# Mutating a nanobody against CutA from Nocardia

The surface this nanobody covered on CutA, a divalent cation tolerance protein from Nocardia, was made of two helical stretches, the loops beside them and a short segment near the end of the chain. Small nonpolar residues such as alanine and glycine lay there among polar and acidic side chains.

Target sequence (possibly one domain of the protein): MSTEVWSITTTTPTEEAAVAIADAAVAGRLAGAAWVSGPLQSSWWHLGESGHGSEWKVELRTTTALRDQLAACIKDLHPWDNPELTGTRIEWCLDEYRQWIEKSTGAPE

Starting nanobody sequence: EVQLVESGGGVVQPGGSLRLSCVASRIIVSESIMAWYRQTPGNQRDWLATIYRKGTLQYADSVKGRFTVSRDNAKNTVYLQMNSLRPEDTALYYCRDIISNYWGQGTLVTVSS

This is the structural model for those sequences.
């Protein structure tokens, strides 16, 4: 099968946590790219009541081969015990972009 | 700067065992994400195992059940215990700190009769 590219998303309570995750994932070549956005206003349910807060979002690009390692890295660095950590397989992307993600992830040659 | 020094490589017969060590300086291994890789000539480095800050262990399918990663925090050292070695395990083995993206120099393991 050709390499599948994944979009992985998590949110954090602070910008510092988001940047740490993004930088570690890319430096470790578990993701080819990562973006931090925020602050974002969030709305959610907690203990039967609605609430809101400020969060930072990390979006990362990786491959099927590295998805589970990336998820474990994110979970390990994350300040929450049960964070949002979701993935979507990218149905279509430019071939050159897929190739770039492949070259940018995994062990250096 | 971070330094990682691998040792424990050598020549071993098929079915044998070796324990590799990775001694770290200027980082604390228990506060980092440490991994083992191996490389054969002409090929990419293959990921083998990771030990996470929180103690979770993760293995590549090719070594699961035969290799065990661990650490000794007092010695600031990460280990790779390799059992039931096969000729295909012959490679240069590297330790890596994922967070800092530093690699050791590698230690050679040769599995031959």
């Amino acid at each position: 099968m050709s390499t599948e590219v994944w979009s992985i998303t998590t949110t954090t309570p602070t910008e510092e946590a988001a940047v740490a995750i993004a930088d570690a994932a890319v430096a470790g070549r578990l993701a080819g790219a990562a973006w931090v956005s925020g602050p974002l206003q969030s709305s959610w349910w907690h203990l039967g009541e609605s609430g809101h807060g400020s969060e930072w979002k990390v979006e990362l690009r990786t491959t099927t081969a590295l998805r589970d390692q990336l998820a474990a890295c994110i979970k390990d660095l994350h300040p929450w015990d049960n964070p949002e950590l979701t993935g979507t397989r990218i149905e279509w992307c430019l071939d050159e972009y897929r190739q770039w993600i492949e070259k940018s992830t995994g062990a250096p040659e | 700067e971070v330094q990682l020094v691998e040792s424990g490589g050598g020549v071993v017969q098929p079915g044998g065992s070796l324990r590799l060590s990775c001694v770290a300086s200027r980082i604390i291994v228990s506060e980092s994400i440490m991994a083992w890789y191996r490389q054969t000539p002409g090929n990419q480095r293959d990921w083998l195992a990771t030990i996470y800050r929180k103690g979770t262990l993760q293995y590549a399918d090719s070594v699961k059940g035969r290799f065990t990663v661990s650490r000794d925090n007092a010695k600031n050292t990460v280990y790779l215990q390799m059992n039931s070695l096969r000729p295909e395990d012959t490679a240069l083995y590297y330790c890596r700190d994922i967070i800092s993206n530093y690699w050791g120099q590698g230690t050679l393991v040769t599995v031959s009769s």

Every structure and effect described here came from computer prediction, and none was confirmed by experiment. Residues are numbered sequentially along each chain, not by an antibody numbering scheme.

In the starting model, the binder's CDR2 lay along one helix. Y52 rested against the target's A72, C73 and D76, while R53 and K54 gathered around D76 and Q58 touched Q69. The binder's I33, in CDR1, met D76 and L77. CDR3 reached the other helix at A27 and G28, and framework residues touched Q69 and the segment from A107 to E109.

Each mutant was made from the best design at that point, called the baseline, and compared with it.

## I98->R

I98->R sharply weakened predicted affinity. The binder's I98, in CDR3, had only grazed the target's A24, A27, G28 and L30, and the arginine mutant could not be placed on CutA with confidence. That patch has no acidic side chain to pair with, so a long, charged residue was probably a poor match. The baseline kept I98.

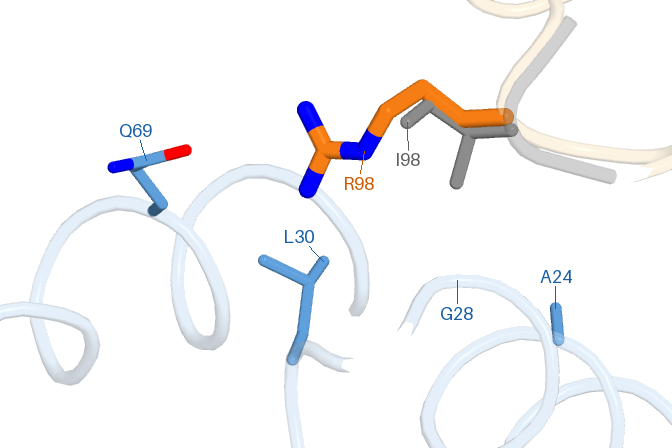
I98->R near the target's A24, G28, L30 and Q69, with the old side chain in gray, the new one in orange and target residues in blue. These views use one predicted model apiece and draw its polar contacts as dashes; a bond that most other predictions lack is treated as absent in the text.

## I33->Y

When I33->Y was introduced, predicted binding fell steeply. The CDR1 isoleucine had sat against the target's D76 and L77, whereas the tyrosine version had no dependable bound structure. A large ring with a polar tip may have been hard to fit where a compact hydrocarbon had been, and it was not kept.

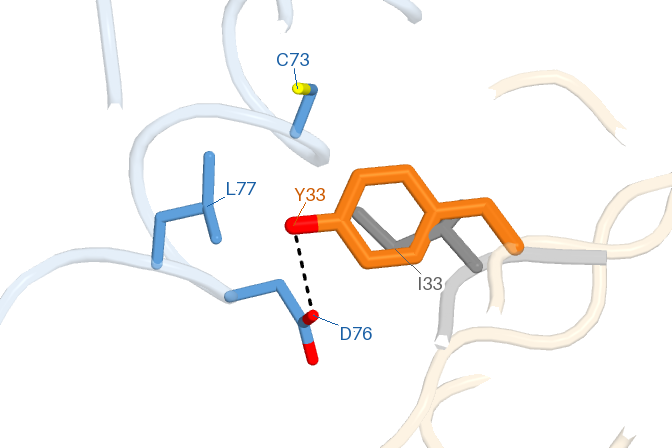
I33->Y beside the target's C73, D76 and L77.

## Y52->H

For Y52->H, the computed change in binding was a large decrease. The binder's Y52 had spread its ring across A72, C73 and D76 of the target helix. With histidine, the docking was too uncertain to read contacts from. A smaller, more polar ring would plausibly cover that surface less well, and tyrosine stayed.

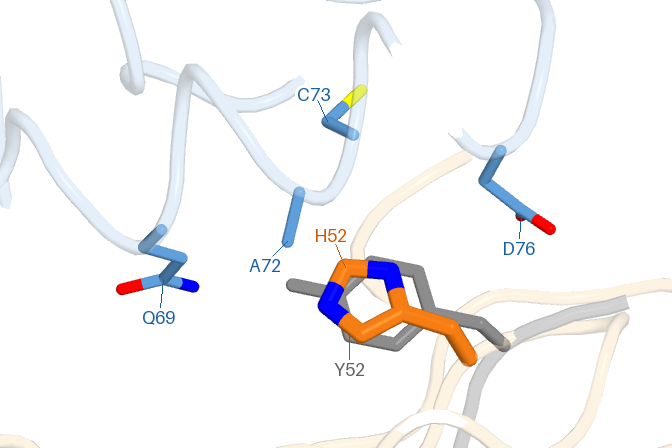
Y52->H with the target's Q69, A72, C73 and D76.

## I33->V

I33->V was worth a look because it impaired predicted binding, though less severely than tyrosine had. Valine keeps isoleucine's branched, nonpolar character but is one carbon shorter. No trustworthy complex emerged, so lost reach toward the target's D76 and L77 was only a possible explanation. The baseline was unchanged.

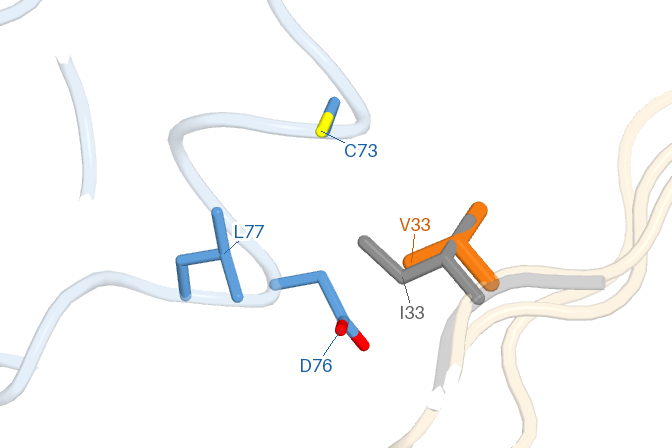
I33->V next to the target's C73, D76 and L77.

## R53->H

Binding-wise, the R53->H mutant was predicted to be impaired. The CDR2 arginine had formed a salt bridge with the target's D76, made hydrogen bonds with it involving the backbone of each partner, and leaned on D76 and L77.

Histidine is shorter, stiffer and mostly uncharged. Its placement was unresolved, which left open whether the trouble lay in losing arginine's contacts or in accommodating a ring. The mutation was dropped.

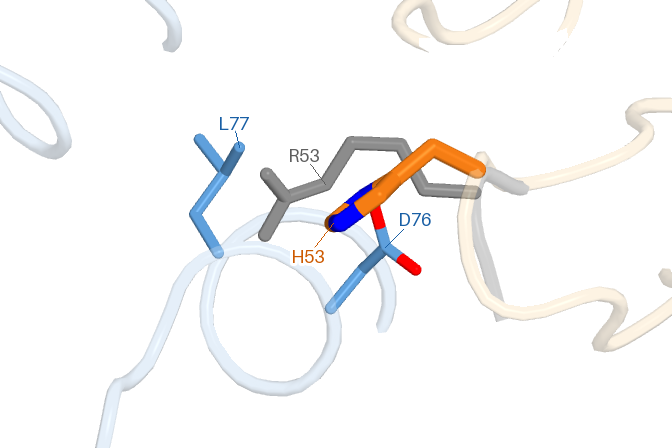
R53->H alongside the target's D76 and L77.

## I98->S

With I98->S in place, modelled binding was weaker than the baseline's. Serine removed most of the CDR3 side chain that had brushed the target's A24, A27, G28 and L30, and the prediction did not settle on a reliable arrangement. Since a small polar residue and a large charged one had both lost ground, this patch seemed to prefer hydrocarbon. I98 remained.

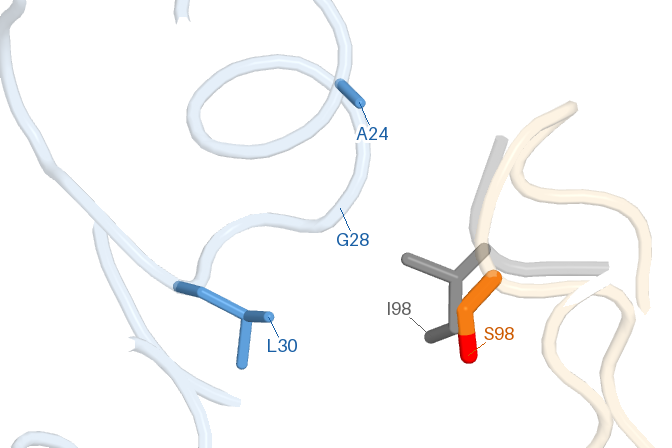
I98->S near the target's A24, G28 and L30.

## Y52->D, R53->K and I99->V

Together, Y52->D, R53->K and I99->V greatly reduced predicted affinity. They replaced the binder's ring on A72, C73 and D76, changed its salt-bridge partner for D76, and trimmed a CDR3 residue that had lightly touched A27 and L77.

How this mutant would dock was unclear. An aspartate close to the target's D76 could be repelled, but no single mutation could be blamed. None was carried forward.

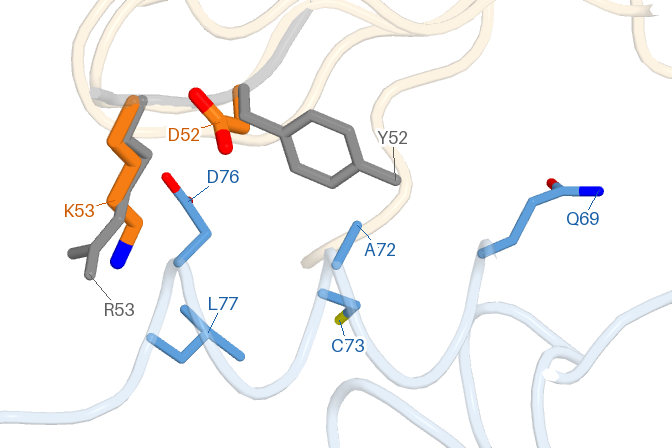
Y52->D and R53->K, laid onto the baseline's pose, with the target's Q69, A72, C73, D76 and L77.

## I33->T

Once I33->T went into the baseline, predicted binding declined sharply, and the model gave no credible position for the binder. Threonine is shaped much like valine but has a hydroxyl in place of a methyl. Its larger penalty suggested that polarity was unwelcome in this spot by the target's L77. Isoleucine was retained.

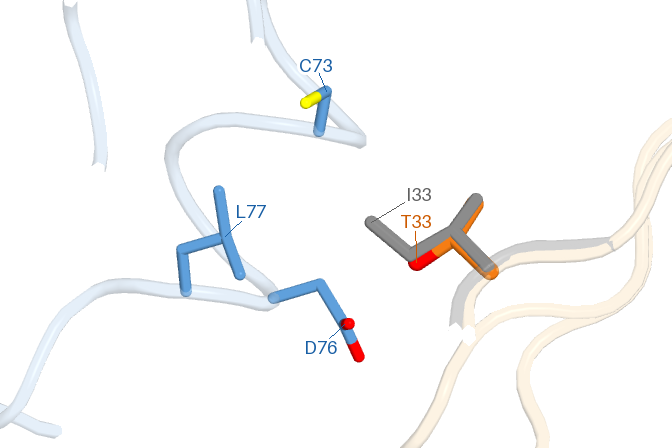
I33->T, laid onto the baseline's pose, beside the target's C73, D76 and L77.

## Y52->L

The predicted effect of Y52->L was a large drop in binding. Leucine is hydrophobic but lacks the flat face that the binder's tyrosine had presented to A72, C73 and D76. Its own contacts could not be established. Greasiness alone did not appear to be enough here, and the mutant was discarded.

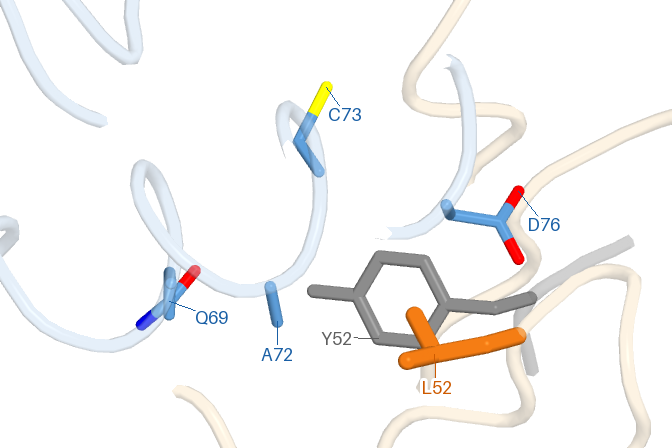
Y52->L with the target's Q69, A72, C73 and D76.

## Y52->W

Y52->W deserved a look, as it badly impaired predicted binding despite keeping an aromatic ring. The complex was again poorly defined. Tryptophan is wider than tyrosine and lacks its hydroxyl, so it may not have fitted along the target's A72, C73 and D76. Alongside histidine and leucine, it pointed to a preference for tyrosine's particular shape and chemistry, and Y52 stayed.

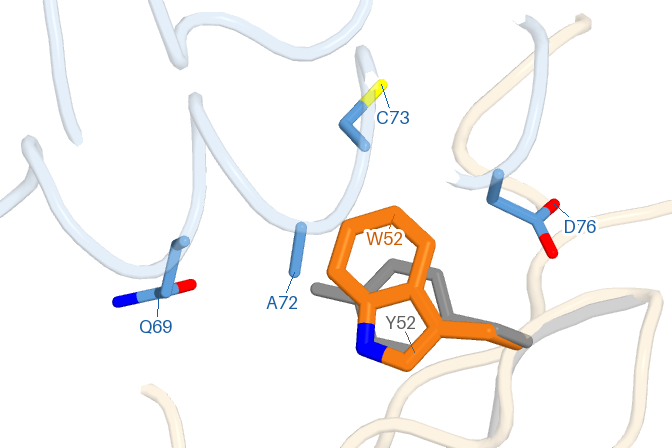
Y52->W, laid onto the baseline's pose, against the target's Q69, A72, C73 and D76.

## I33->V, L57->T and Q58->N

In terms of predicted binding, the mutant combining I33->V, L57->T and Q58->N was worse, and its position on CutA was uncertain. In the binder's CDR2, L57 had made no consistent target contact, while Q58 had rested on the target's Q69. I33->V had already been unfavorable alone, so little could be learned about the other two. All three were left behind.

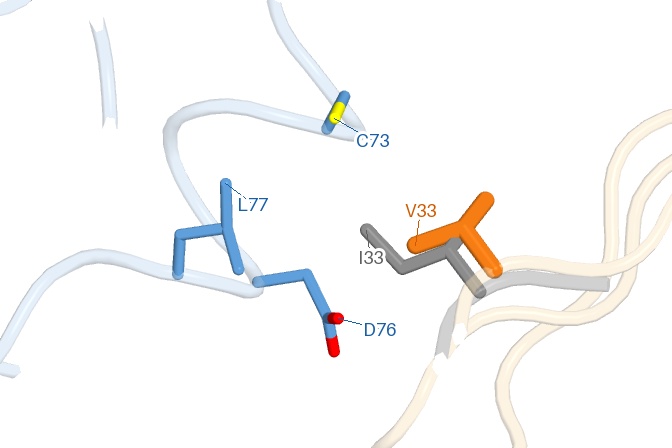
I33->V, from the triple mutant, near the target's C73, D76 and L77.

## I33->K

With I33->K in place, binding was computed to be far weaker than the baseline's. A lysine near the target's D76 might seem a natural charge partner, but no convincing bound structure appeared. As with threonine and tyrosine, putting a polar group at this CDR1 position seemed costly. The baseline held on to I33.

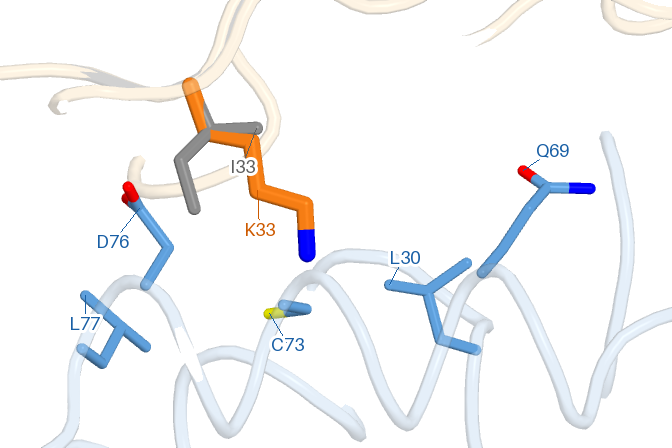
I33->K, laid onto the baseline's pose, among the target's L30, Q69, C73, D76 and L77.

## Q58->L

Q58->L improved predicted affinity. Like the glutamine before it, this CDR2 leucine lay against the target's Q69. It may have suited the carbon stem of that side chain better, with no amide of its own needing a partner.

Contacts also shifted elsewhere. The binder's Y52 gained a hydrogen bond to the backbone of Q69, K54 gained one to the backbone of D76, and I98 settled against L30, while R96 stopped packing against G28. The benefit may therefore have come partly from a small reseating of the whole binder. This mutant became the baseline.

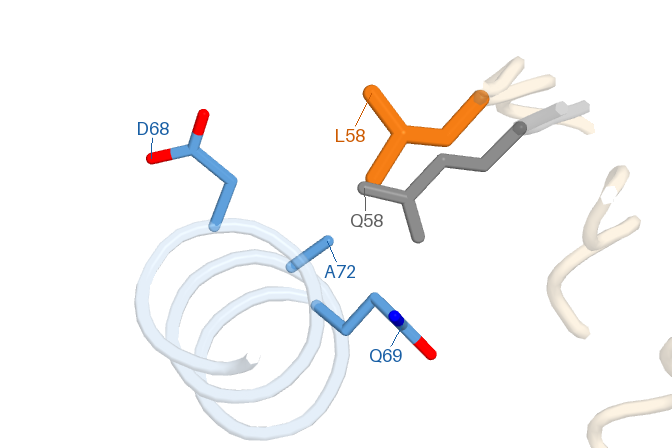
Q58->L beside the target's D68, Q69 and A72.

## K54->Y

When K54->Y was added to the new baseline, predicted binding dropped heavily. The CDR2 lysine had hydrogen-bonded to the backbone of the target's K75, D76 and H78, and had also contacted D76 through packing and its own backbone.

These residues lie where the helix ends, and the exposed carbonyls at such a site suit a flexible, positively charged amine. Tyrosine probably could not reproduce that arrangement, although its model was too uncertain to show this. K54 was kept.

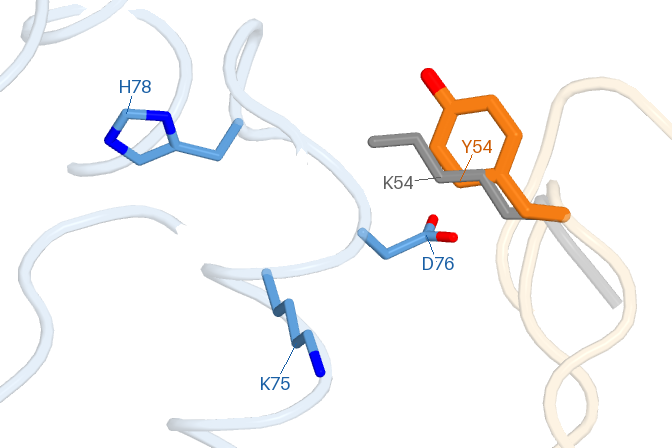
K54->Y, laid onto the baseline's pose, by the target's K75, D76 and H78.

## Y52->F, L58->P and I99->F

For Y52->F, L58->P and I99->F together, the model indicated a large decrease in binding. Phenylalanine at binder position 52 lacked the hydroxyl that had bonded to the backbone of the target's Q69. Proline replaced the leucine on Q69 and could have distorted the binder's strand, while F99 added bulk where isoleucine had met A24. Without a reliable complex or single mutants, these explanations could not be separated. The set was rejected.

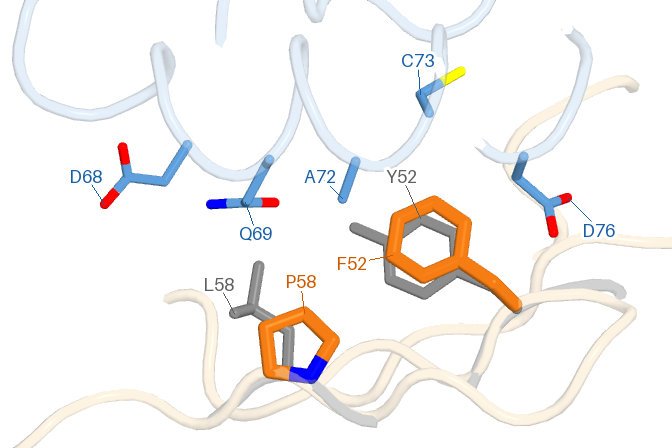
Y52->F and L58->P, laid onto the baseline's pose, with the target's D68, Q69, A72, C73 and D76.

## T50->N

T50->N was worth a look because it improved predicted binding. The CDR2 threonine had no consistent contact with CutA, whereas asparagine formed a hydrogen bond with the target's Q69. Its amide reaches farther and can both donate and accept hydrogen bonds, making it a plausible match for a glutamine. The binder's I98 also gained contact with G28. N50 joined L58 in the baseline.

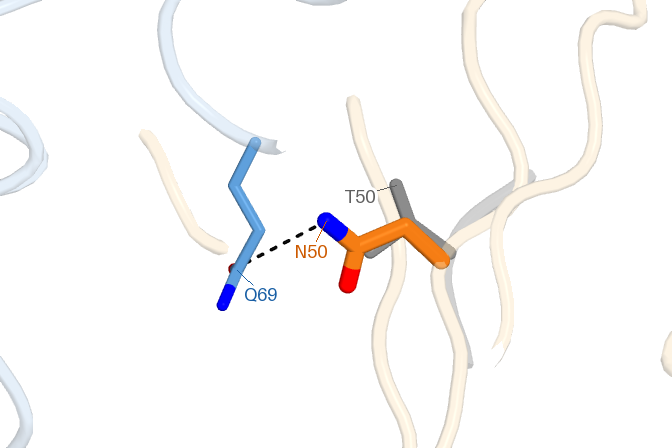
T50->N next to the target's Q69.

## N50->T, L58->N and N101->D

Binding-wise, the combination of N50->T, L58->N and N101->D was predicted to be far worse. Restoring threonine removed the hydrogen bond to the target's Q69. The binder's L58 had covered D68 and Q69, but asparagine only skimmed Q69. In CDR3, N101 had rested on P108, whereas aspartate just grazed A27.

Elsewhere, the binder's I33 gained contact with L77 and Y37 with A107, but K54 lost its bond to the backbone of D76, and I98 came away from G28 and L30. The result was consistent with the value of N50 and L58, though it did not isolate any mutation. The baseline stood.

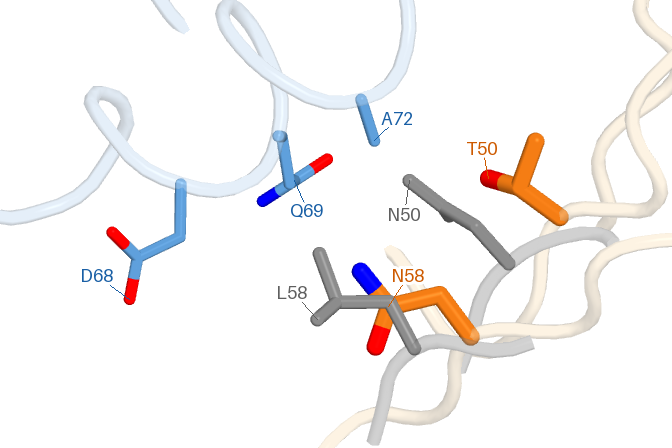
L58->N and N50->T around the target's D68, Q69 and A72.

## Y52->L, I99->L and N101->Y

With Y52->L, I99->L and N101->Y in place, expected binding was much weaker than the baseline's, and the docking was unresolved. The original binder residues had contacted the helix from Q69 to D76, A24 and P108, respectively. Y52->L had been very damaging on its own in the starting design and might have accounted for this result too. The two CDR3 mutations could not be judged, and none of the three was kept.

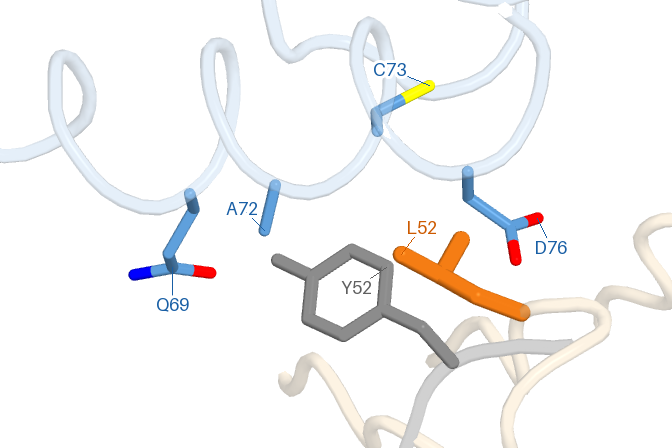
Y52->L, from the triple mutant, with the target's Q69, A72, C73 and D76.

## S32->N, I33->L and R53->A

As a group, S32->N, I33->L and R53->A strengthened predicted affinity. Binder position 32, in CDR1, had no consistent target contact before or after. I33 had by then been resting on the target's C73, and leucine instead lightly touched L30. A53 gave up arginine's salt bridge and other side-chain contacts but kept the backbone hydrogen bond to D76. The binder's R96 also lost its bond to the backbone of G28.

These mostly lost contacts did not explain the gain, and no one mutation could take the credit. The result did show that the salt bridge was dispensable in this setting. Leucine also preserved isoleucine's size and nonpolar character, unlike the other replacements at position 33. All three mutations were kept.

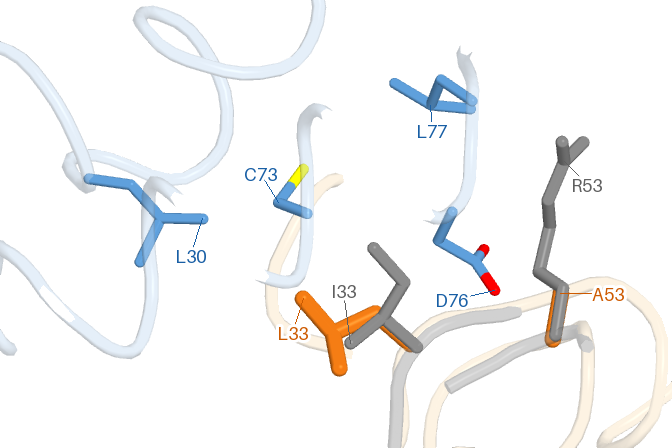
R53->A and I33->L near the target's L30, C73, D76 and L77.

## The resulting design

The best design overall carried S32->N, I33->L, T50->N, R53->A and Q58->L. Its predicted binding was far better than that of the starting nanobody, and its interface was modelled with confidence.

Final nanobody sequence: EVQLVESGGGVVQPGGSLRLSCVASRIIVSENLMAWYRQTPGNQRDWLANIYAKGTLLYADSVKGRFTVSRDNAKNTVYLQMNSLRPEDTALYYCRDIISNYWGQGTLVTVSS

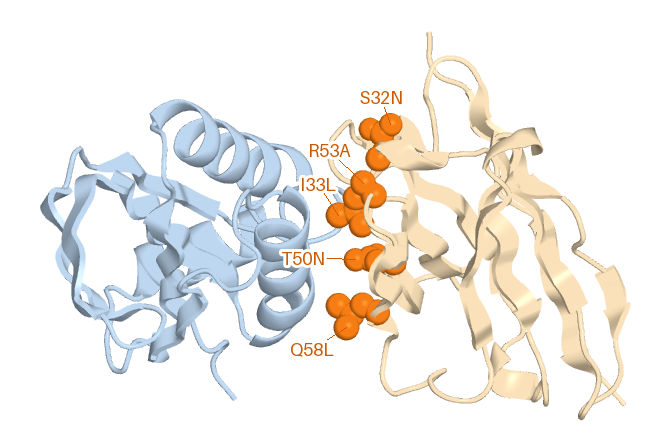
The whole final complex, with the target in pale blue, the binder in pale orange and side chains that differ from the start as orange spheres.

## What CutA wanted from a binder

The predictions favored an interface centered on CDR2 and the target helix from D68 to D76. Binder position 52 called for tyrosine, with its ring over A72, C73 and D76 and its hydroxyl bonded to the backbone of Q69. Position 54 favored lysine, reaching the backbone at the helix's end. Around the target's Q69, the preferred pairing was a hydrogen-bonding asparagine at 50 and a nonpolar leucine at 58, next to the framework's W47. At 53, the backbone bond to D76 persisted, and alanine served in combination with the CDR1 mutations.

Away from that core, the models favored isoleucine or, in that same combination, leucine at 33, and a nonpolar isoleucine at 98 against the target's G28 and L30. The binder's I99 on A24, N101 on P108, and Y37 and W103 on A107 completed the interface, though none was tested alone.

The predictions argued against replacing Y52, putting tyrosine at 54 or histidine at 53, shortening residue 33, and placing polar or charged side chains at 33 or 98.